The target is a bacterial protein of the phosphoribosyltransferase family. Its site consists of largely hydrophobic β-strands, bordered by a helix and by loops bearing acidic residues.

Target sequence: MYLNGVEPGDRVVIVDDLISTGGTLIGLVEAVRRAGAHVEQIVCVAEKADYAGVERVRDATGLDVTTLVRVSVAGDMSRVLDVNY

Starting nanobody: EVQLVESGGGVVQPGGSLRLSCAASGFTISDYFMYWYRQAAGIERELIASILVYGITKYVDSVKGRFTISRDNSENTMYLQMNSLRAEDTGLYYCASGKIRDGRVYTVKPDYWGQGTLVTVSS

Modelled complex:
């Protein structure tokens, strides 16, 4: 993964609209760290809680993901669990 | 042309309140990370509060519970409400903004700065 404009010593915030498995965020954190920069915070608007992505990101990177809304998706249904803002 | 203009500084007694404003032009503040920094005499500029996209706020411990950062997107203006002011809050207060990088990755180092507004807390 290649990040333009990120330089060694930079501090960055990663912002995304949705986290499910966390794989994309883990990849972004790794790319930022490979560039010599530091991830200060990860923010997502929504979390699909059923996929445990926040936990997986924490386990892989040591970073917490701040989420504004947690939702549950079961079958064809979605349900809001929490609103955090 | 990007411009950030602070106002609202002044002289206030300990325990008092002030509200700082940062009027932005040349960009839409809701699309950027916005910051308040302060600089006391003989000290490097320090970040004290930030407001991220989606309105998430952060503060350093020394101002938590006393200062509130906010913004009014319709006025393209950021604010810092400062309550329970102390002598150590004296300094030059700057607003600042960071550029968007690579869609999802935002640097916290500001690229644009205002000229500052002076806050003096003394009895």
């Amino acid at each position: 993964m290649y990040l333009n404009g990120v330089e060694p010593g930079d501090r960055v915030v990663i912002v995304d609209d949705l986290i499910s498995t966390g794989g994309t965020l883990i990849g972004l954190v790794e790319a930022v760290r490979r560039a010599g920069a530091h991830v200060e915070q990860i923010v997502c608007v929504a979390e699909k809680a059923d996929y445990a992505g926040v936990e997986r990101v924490r386990d892989a990177t040591g970073l917490d993901v701040t989420t504004l809304v947690r939702v549950s998706v079961a079958g064809d249904m979605s349900r809001v669990l929490d609103v955090n803002y | 042309e990007v411009q950030l203009v602070e106002s609202g500084g002044g002289v206030v007694q300990p325990g008092g309140s002030l509200r700082l404003s940062c009027a932005a032009s040349g960009f839409t503040i809701s699309d950027y990370f916005m910051y308040w920094y302060r600089q006391a005499a003989g000290i490097e500029r320090e970040l004290i509060a930030s407001i991220l996209v989606y309105g998430i706020t952060k503060y350093v411990d020394s101002v938590k519970g006393r200062f509130t950062i906010s913004r009014d997107n319709s006025e393209n203006t950021m604010y810092l409400q400062m309550n329970s002011l102390r002598a150590e809050d004296t300094g030059l207060y700057y607003c600042a903004s960071g550029k968007i990088r690579d869609g999802r990755v935002y640097t916290v180092k500001p690229d644009y700065w205002g000229q500052g507004t002076l806050v003096t807390v003394s009895s």

All structures and binding outcomes described here were computed, not measured.

At the start, the binder's CDR3 ran alongside a target strand, its Arg104, Tyr106 and Val108 forming backbone hydrogen bonds with target Val15, Val13 and Arg11, respectively. CDR2 and one CDR1 residue supplied the other contacts. Each variant was made from, and compared with, the best so far, called the working design.

## Design 1: Y54G+R104Y

Binder Tyr54 had rested against target Val15 and Val45. Binder Arg104, besides its backbone bond, had touched target Leu28 and formed a salt bridge with Asp16. Replacing both brought a large predicted loss. No reliable binding pose emerged, so neither mutation could be blamed alone, although removing an aromatic contact and a charge pair together was plausibly costly.

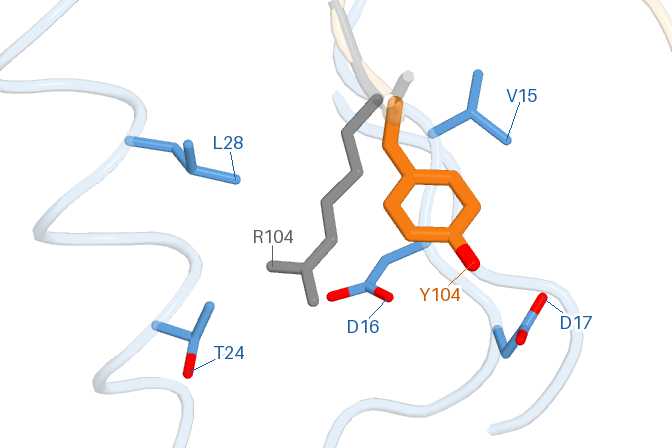
R104Y near target Val15, Asp16 and Leu28, with the old side chain gray, the new one orange and target residues blue. These views use one predicted model apiece and draw its polar contacts as dashes; a bond that most other predictions lack is treated as absent in the text.

## Design 2: I56V+G98Q

In CDR2, Ile56 had contacted target Val43 and Leu68, while Gly98 in CDR3 had no lasting partner. The pair gave a predicted gain and was carried forward. Val56 lay against target Val43 and Thr66, and Gln98 made no steady contact. Binder Tyr54 shifted from target Val15 to Leu68, binder Leu52 reached target Val13, and binder Phe33 lost its packing. The smaller valine may have let CDR2 settle differently, but its contribution was not isolated.

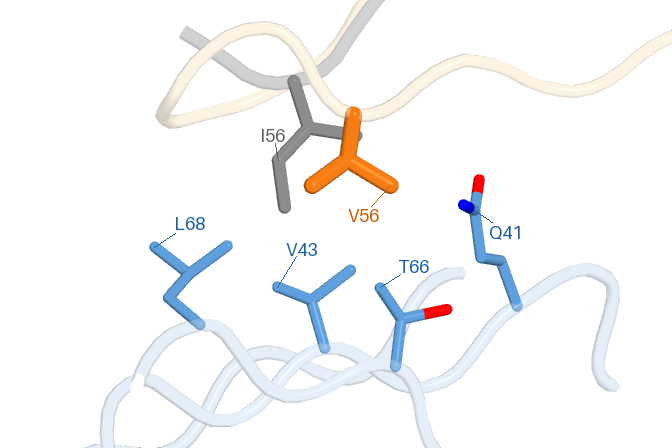
I56V beside target Val43, Thr66 and Leu68.

## Design 3: Y54I+T107F

Binder Tyr54 had covered target Val45 and Leu68, and Thr107 in CDR3 had met target loop residues Val6 and Asp10. The result was a predicted loss. Phe107 kept those loop contacts and added target Val12, but Ile54 only grazed the surface, and binder Leu52 and Val53 lost contacts. Looser CDR2 packing probably outweighed anything the new ring offered.

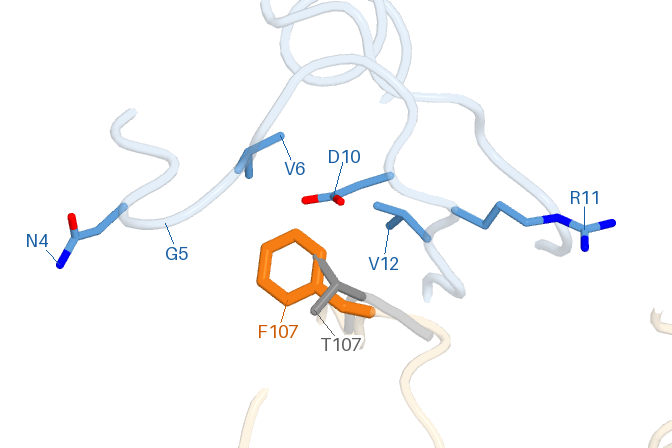
T107F near target Val6, Asp10 and Val12.

## Design 4: V108F

Binder Val108 had lain against target Arg11, its backbone partner. Phenylalanine here led to a predicted loss, even though it preserved the hydrogen bond and also reached target Val13 and Glu40. The contacts did not explain this; perhaps the rigid ring fitted awkwardly beside the paired strands.

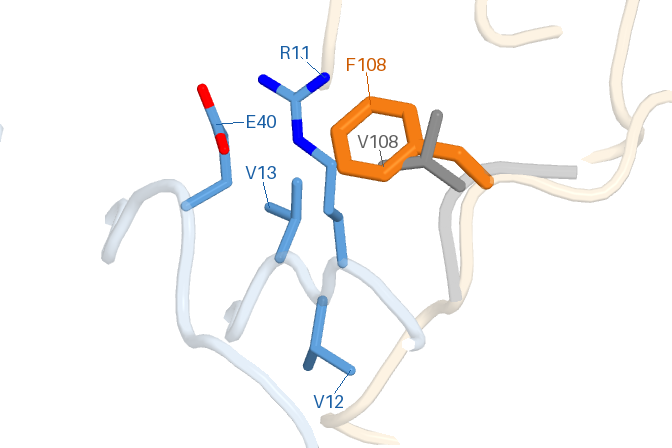
V108F beside target Arg11, Val13 and Glu40.

## Design 5: Y106W+V108E

Along CDR3, Tyr106 had leaned on target Val15, and binder Val108 on target Arg11. A predicted loss followed their replacement. Trp106 reproduced the tyrosine's contacts, whereas Glu108 retained only the backbone bond. Lost packing and a negative charge near target Glu40 were plausible causes, though the bulkier tryptophan could also have contributed.

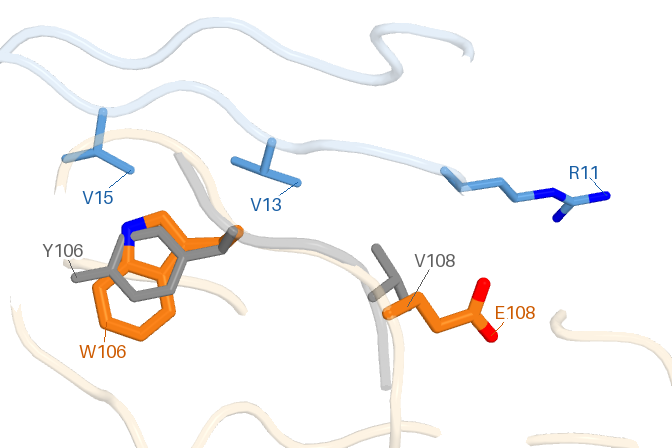
Y106W+V108E along target Arg11, Val13 and Val15.

## Design 6: Y106I+T107S

Binder Tyr106 had touched target Val15, and binder Thr107 target Val6 and Asp10. With smaller residues at both positions, predicted binding was essentially unchanged, and the working design stood. Ile106 kept its backbone bond but lost its packing. Ser107 hydrogen-bonded to target Asp10, and binder Lys109 paired with target Glu7, so polar contacts may have offset lost hydrophobic ones.

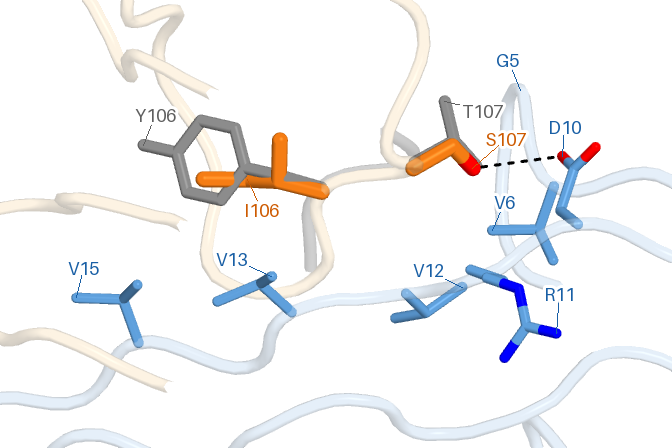
Y106I+T107S near target Val6, Asp10, Val13 and Val15.

## Design 7: T107H+V108Y

Rings replaced binder Thr107 and Val108, which between them had contacted target Val6, Asp10 and Arg11. The predicted loss was large, and the nanobody could not be placed with confidence. Adjacent bulky side chains may have disrupted the strand pairing.

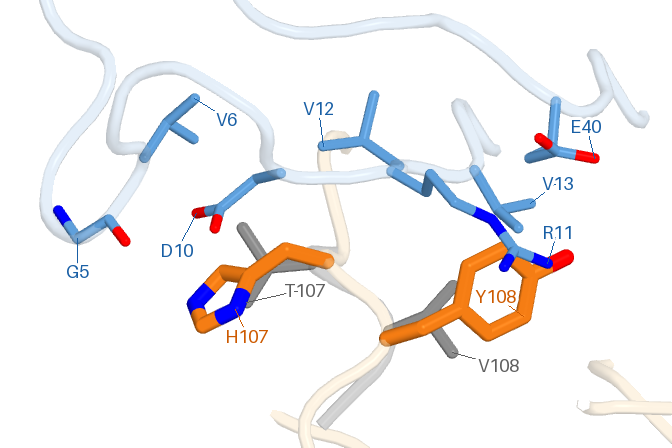
T107H+V108Y near target Val6, Asp10, Arg11 and Glu40.

## Design 8: L52T+R104L

Leu52 in CDR2 had touched target Val13 and Gln41, while binder Arg104 had formed the salt bridge to target Asp16. This design was predicted to bind about as well as the working design and was not kept. Thr52 made only glancing contacts, but Leu104 held the backbone bond and nestled against target Asp16 and Leu28, and binder Phe33 regained its packing. The salt bridge thus seemed dispensable in this setting.

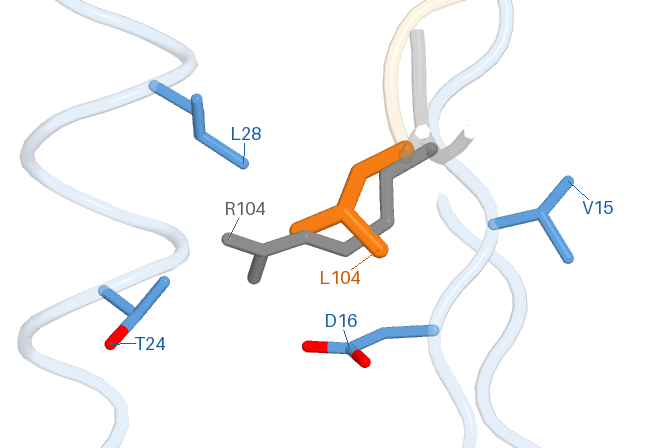
R104L beside target Val15, Asp16 and Leu28.

## Design 9: F33Y

Phe33 in CDR1 had only brushed target Val15. Adding a hydroxyl group produced a predicted loss. Tyr33 had no steady target contact, too small a difference to account for the result. The polar group may have been poorly suited to this hydrophobic neighborhood.

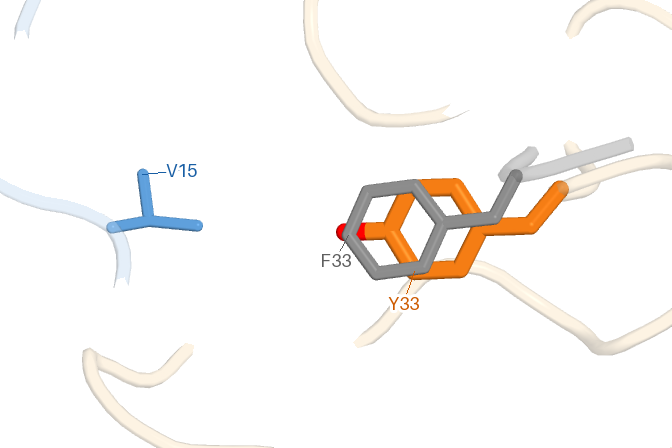
F33Y near target Val15.

## Design 10: K109Y

Lys109 in CDR3 had formed a salt bridge with target Asp10. Exchanging it for tyrosine caused a predicted loss. The uncharged ring found no lasting partner, suggesting that a positive charge was useful beside this acidic target loop.

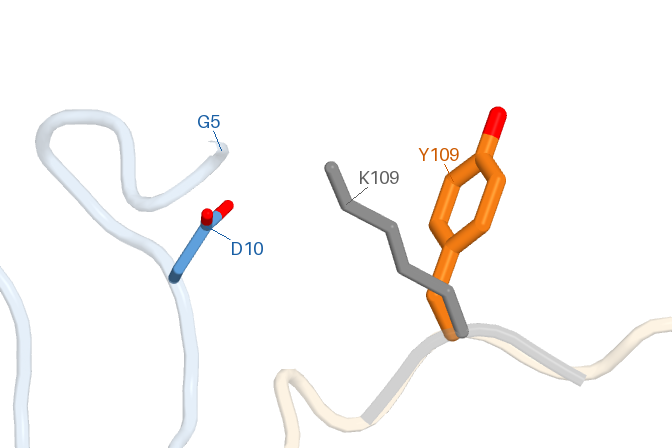
K109Y near target Gly5 and Asp10.

## Design 11: V108I

Binder Val108, which had packed only against target Arg11, was lengthened by one carbon. A predicted gain made this the working design. Ile108 kept the existing interactions and extended to target Val13 and Glu40. Phenylalanine had reached the same residues with the opposite outcome, so shape probably mattered: a branched aliphatic chain could fill the space without a ring's bulk.

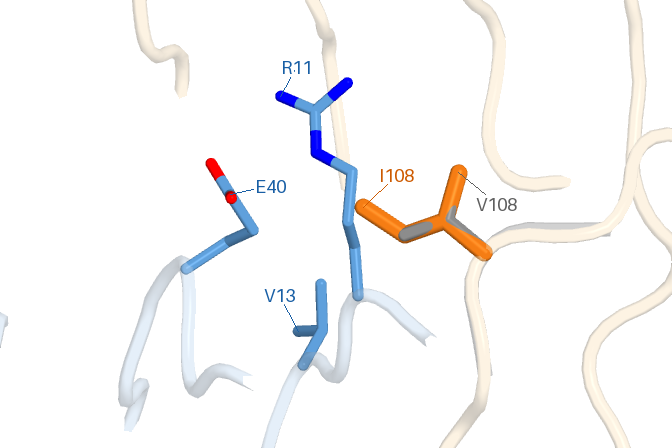
V108I beside target Arg11, Val13 and Glu40.

## Design 12: T107I+K109R

In the new working design, binder Thr107 touched target Asp10, while binder Lys109 merely skimmed target Gly5 and Asp10. The mutations gave neither a clear predicted gain nor a loss and were set aside. Ile107 added target Gly5 and Val6, and Arg109 formed a salt bridge with target Asp10. Binder Arg104, however, stopped packing against target Val15, possibly cancelling any benefit.

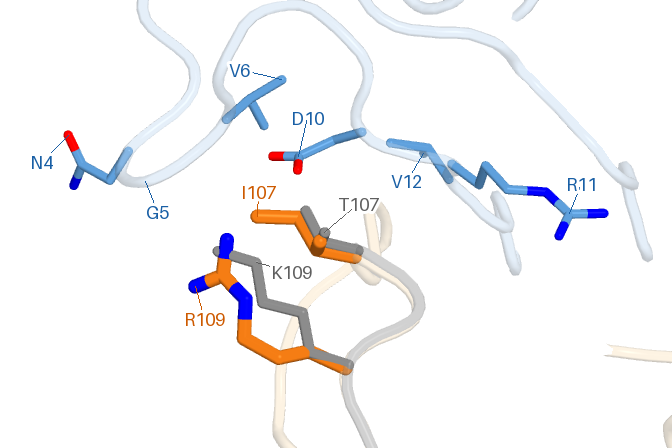
T107I+K109R near target Gly5, Val6 and Asp10.

## Design 13: V105I+T107I

Binder Val105 had sat loosely among hydrophobic residues between the target's strand and helix, and binder Thr107 against target Asp10. Predicted binding stayed about level, and neither mutation was retained. Ile105 met target Ile14 and Leu28, and Ile107 added target Val6, while binder Arg104 again lost its packing with target Val15. Extra hydrophobic bulk apparently brought no net advantage here.

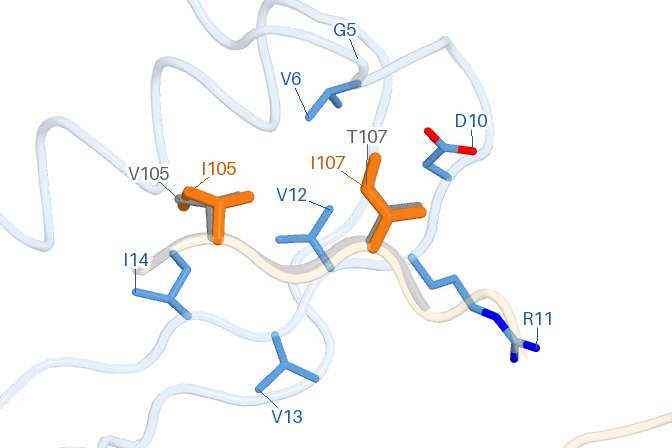
V105I+T107I near target Val6, Asp10, Val12 and Ile14.

## Design 14: I100M+Y106F

Ile100 in CDR3 had lacked a steady contact, whereas binder Tyr106 had bonded to the backbone of target Val13 and rested on Val15. Together the mutations yielded a predicted gain and entered the working design. Phe106 kept both interactions, and Met100 just reached target Val15. Shedding a hydroxyl and adding a flexible nonpolar chain may have suited this hydrophobic patch, but the contacts changed too little to establish why.

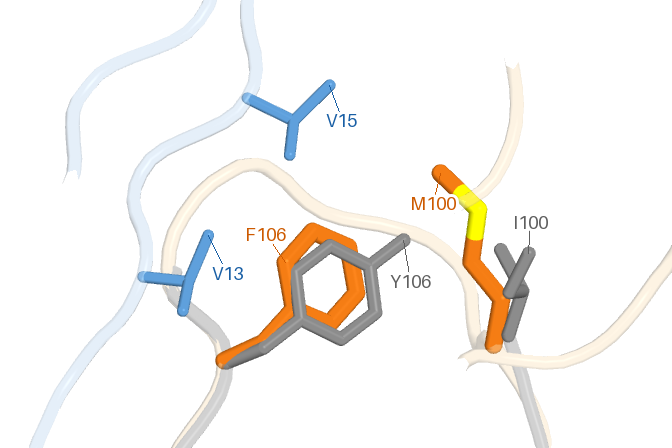
I100M+Y106F beside target Val13 and Val15.

## Design 15: K58L+R104V

Lys58 in CDR2 had held target Glu40 through a salt bridge and a hydrogen bond to its backbone, and binder Arg104 had engaged target Asp16 and Leu28. Removing both charges resulted in a predicted loss. Leu58 scarcely reached the target, and Val104 kept its backbone bond but lost the salt bridge and target Leu28. Since leucine had been tolerated at binder position 104, the likelier causes were the missing lysine or valine's shorter reach.

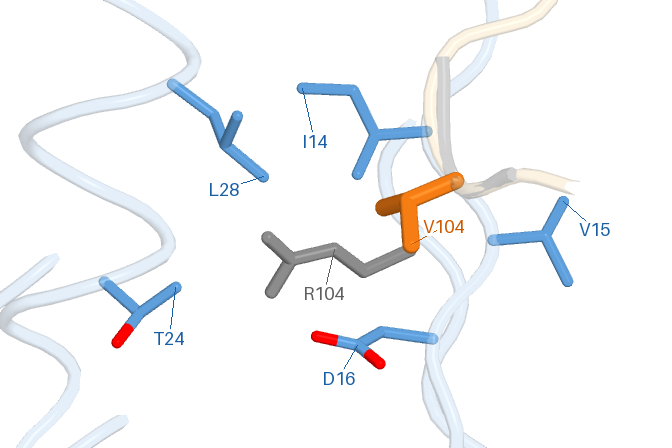
R104V near target Val15, Asp16 and Leu28.

## Design 16: F106Q+T107P

Binder Phe106 had lain on target Val15, and binder Thr107 on target Asp10. This pair brought a predicted gain and was kept. Gln106 preserved the backbone bond to target Val13 and packed against that residue, while Pro107 met target Val6. Binder Val105 reached target Val32, and binder Lys109 engaged target Glu7 and the Gly5 backbone. Proline may have stiffened CDR3 in a favorable shape, although neither mutation was tested alone.

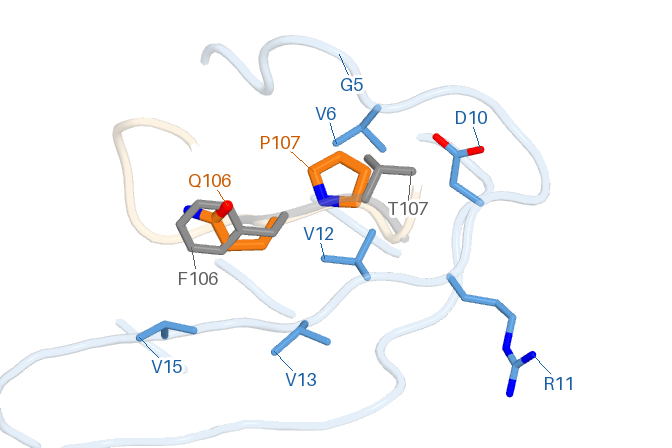
F106Q+T107P near target Val6, Asp10, Val13 and Val15.

## The final design

Design 16 was the best overall, with a confidently modelled interface and a large predicted gain over the start. It carried I56V+G98Q+I100M+Y106Q+T107P+V108I.

Final sequence: EVQLVESGGGVVQPGGSLRLSCAASGFTISDYFMYWYRQAAGIERELIASILVYGVTKYVDSVKGRFTISRDNSENTMYLQMNSLRAEDTGLYYCASQKMRDGRVQPIKPDYWGQGTLVTVSS

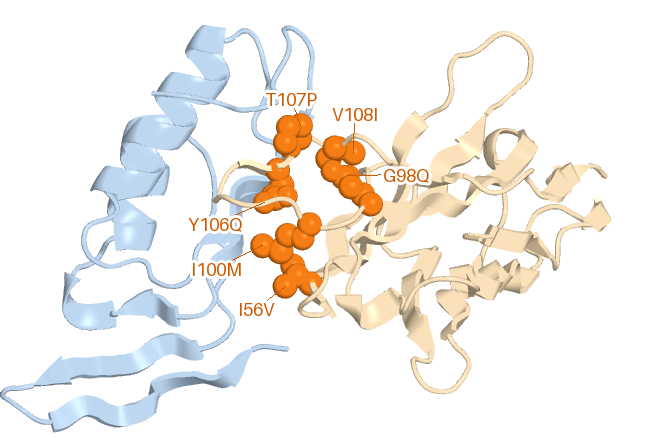
The final complex, with the target pale blue, the binder pale orange and side chains that differ from the start as orange spheres.

## What the target wants from a binder

The predictions favored a CDR3 that paired with the target strand through the backbone of binder positions 104, 106 and 108. Isoleucine suited 108 and was the only substitution to give a predicted gain on its own. Position 106 did not need a ring, and glutamine there was favored together with proline at 107. Position 104 accepted arginine or, in one pairing, leucine, both able to reach target Leu28.

Around this core, the favored binder had Tyr54 and Val56 on the target's hydrophobic surface, Met100 against target Val15, and valine at 105 toward the helix. Positive charges at binder positions 58 and 109 faced the target's acidic loops.

The predictions argued against phenylalanine at binder position 108 and tyrosine at 33 or 109. With less certainty, because the mutations came in pairs, they also discouraged aromatic residues at 104 or 107, tyrosine or glutamate at 108, and giving up Tyr54 or Lys58.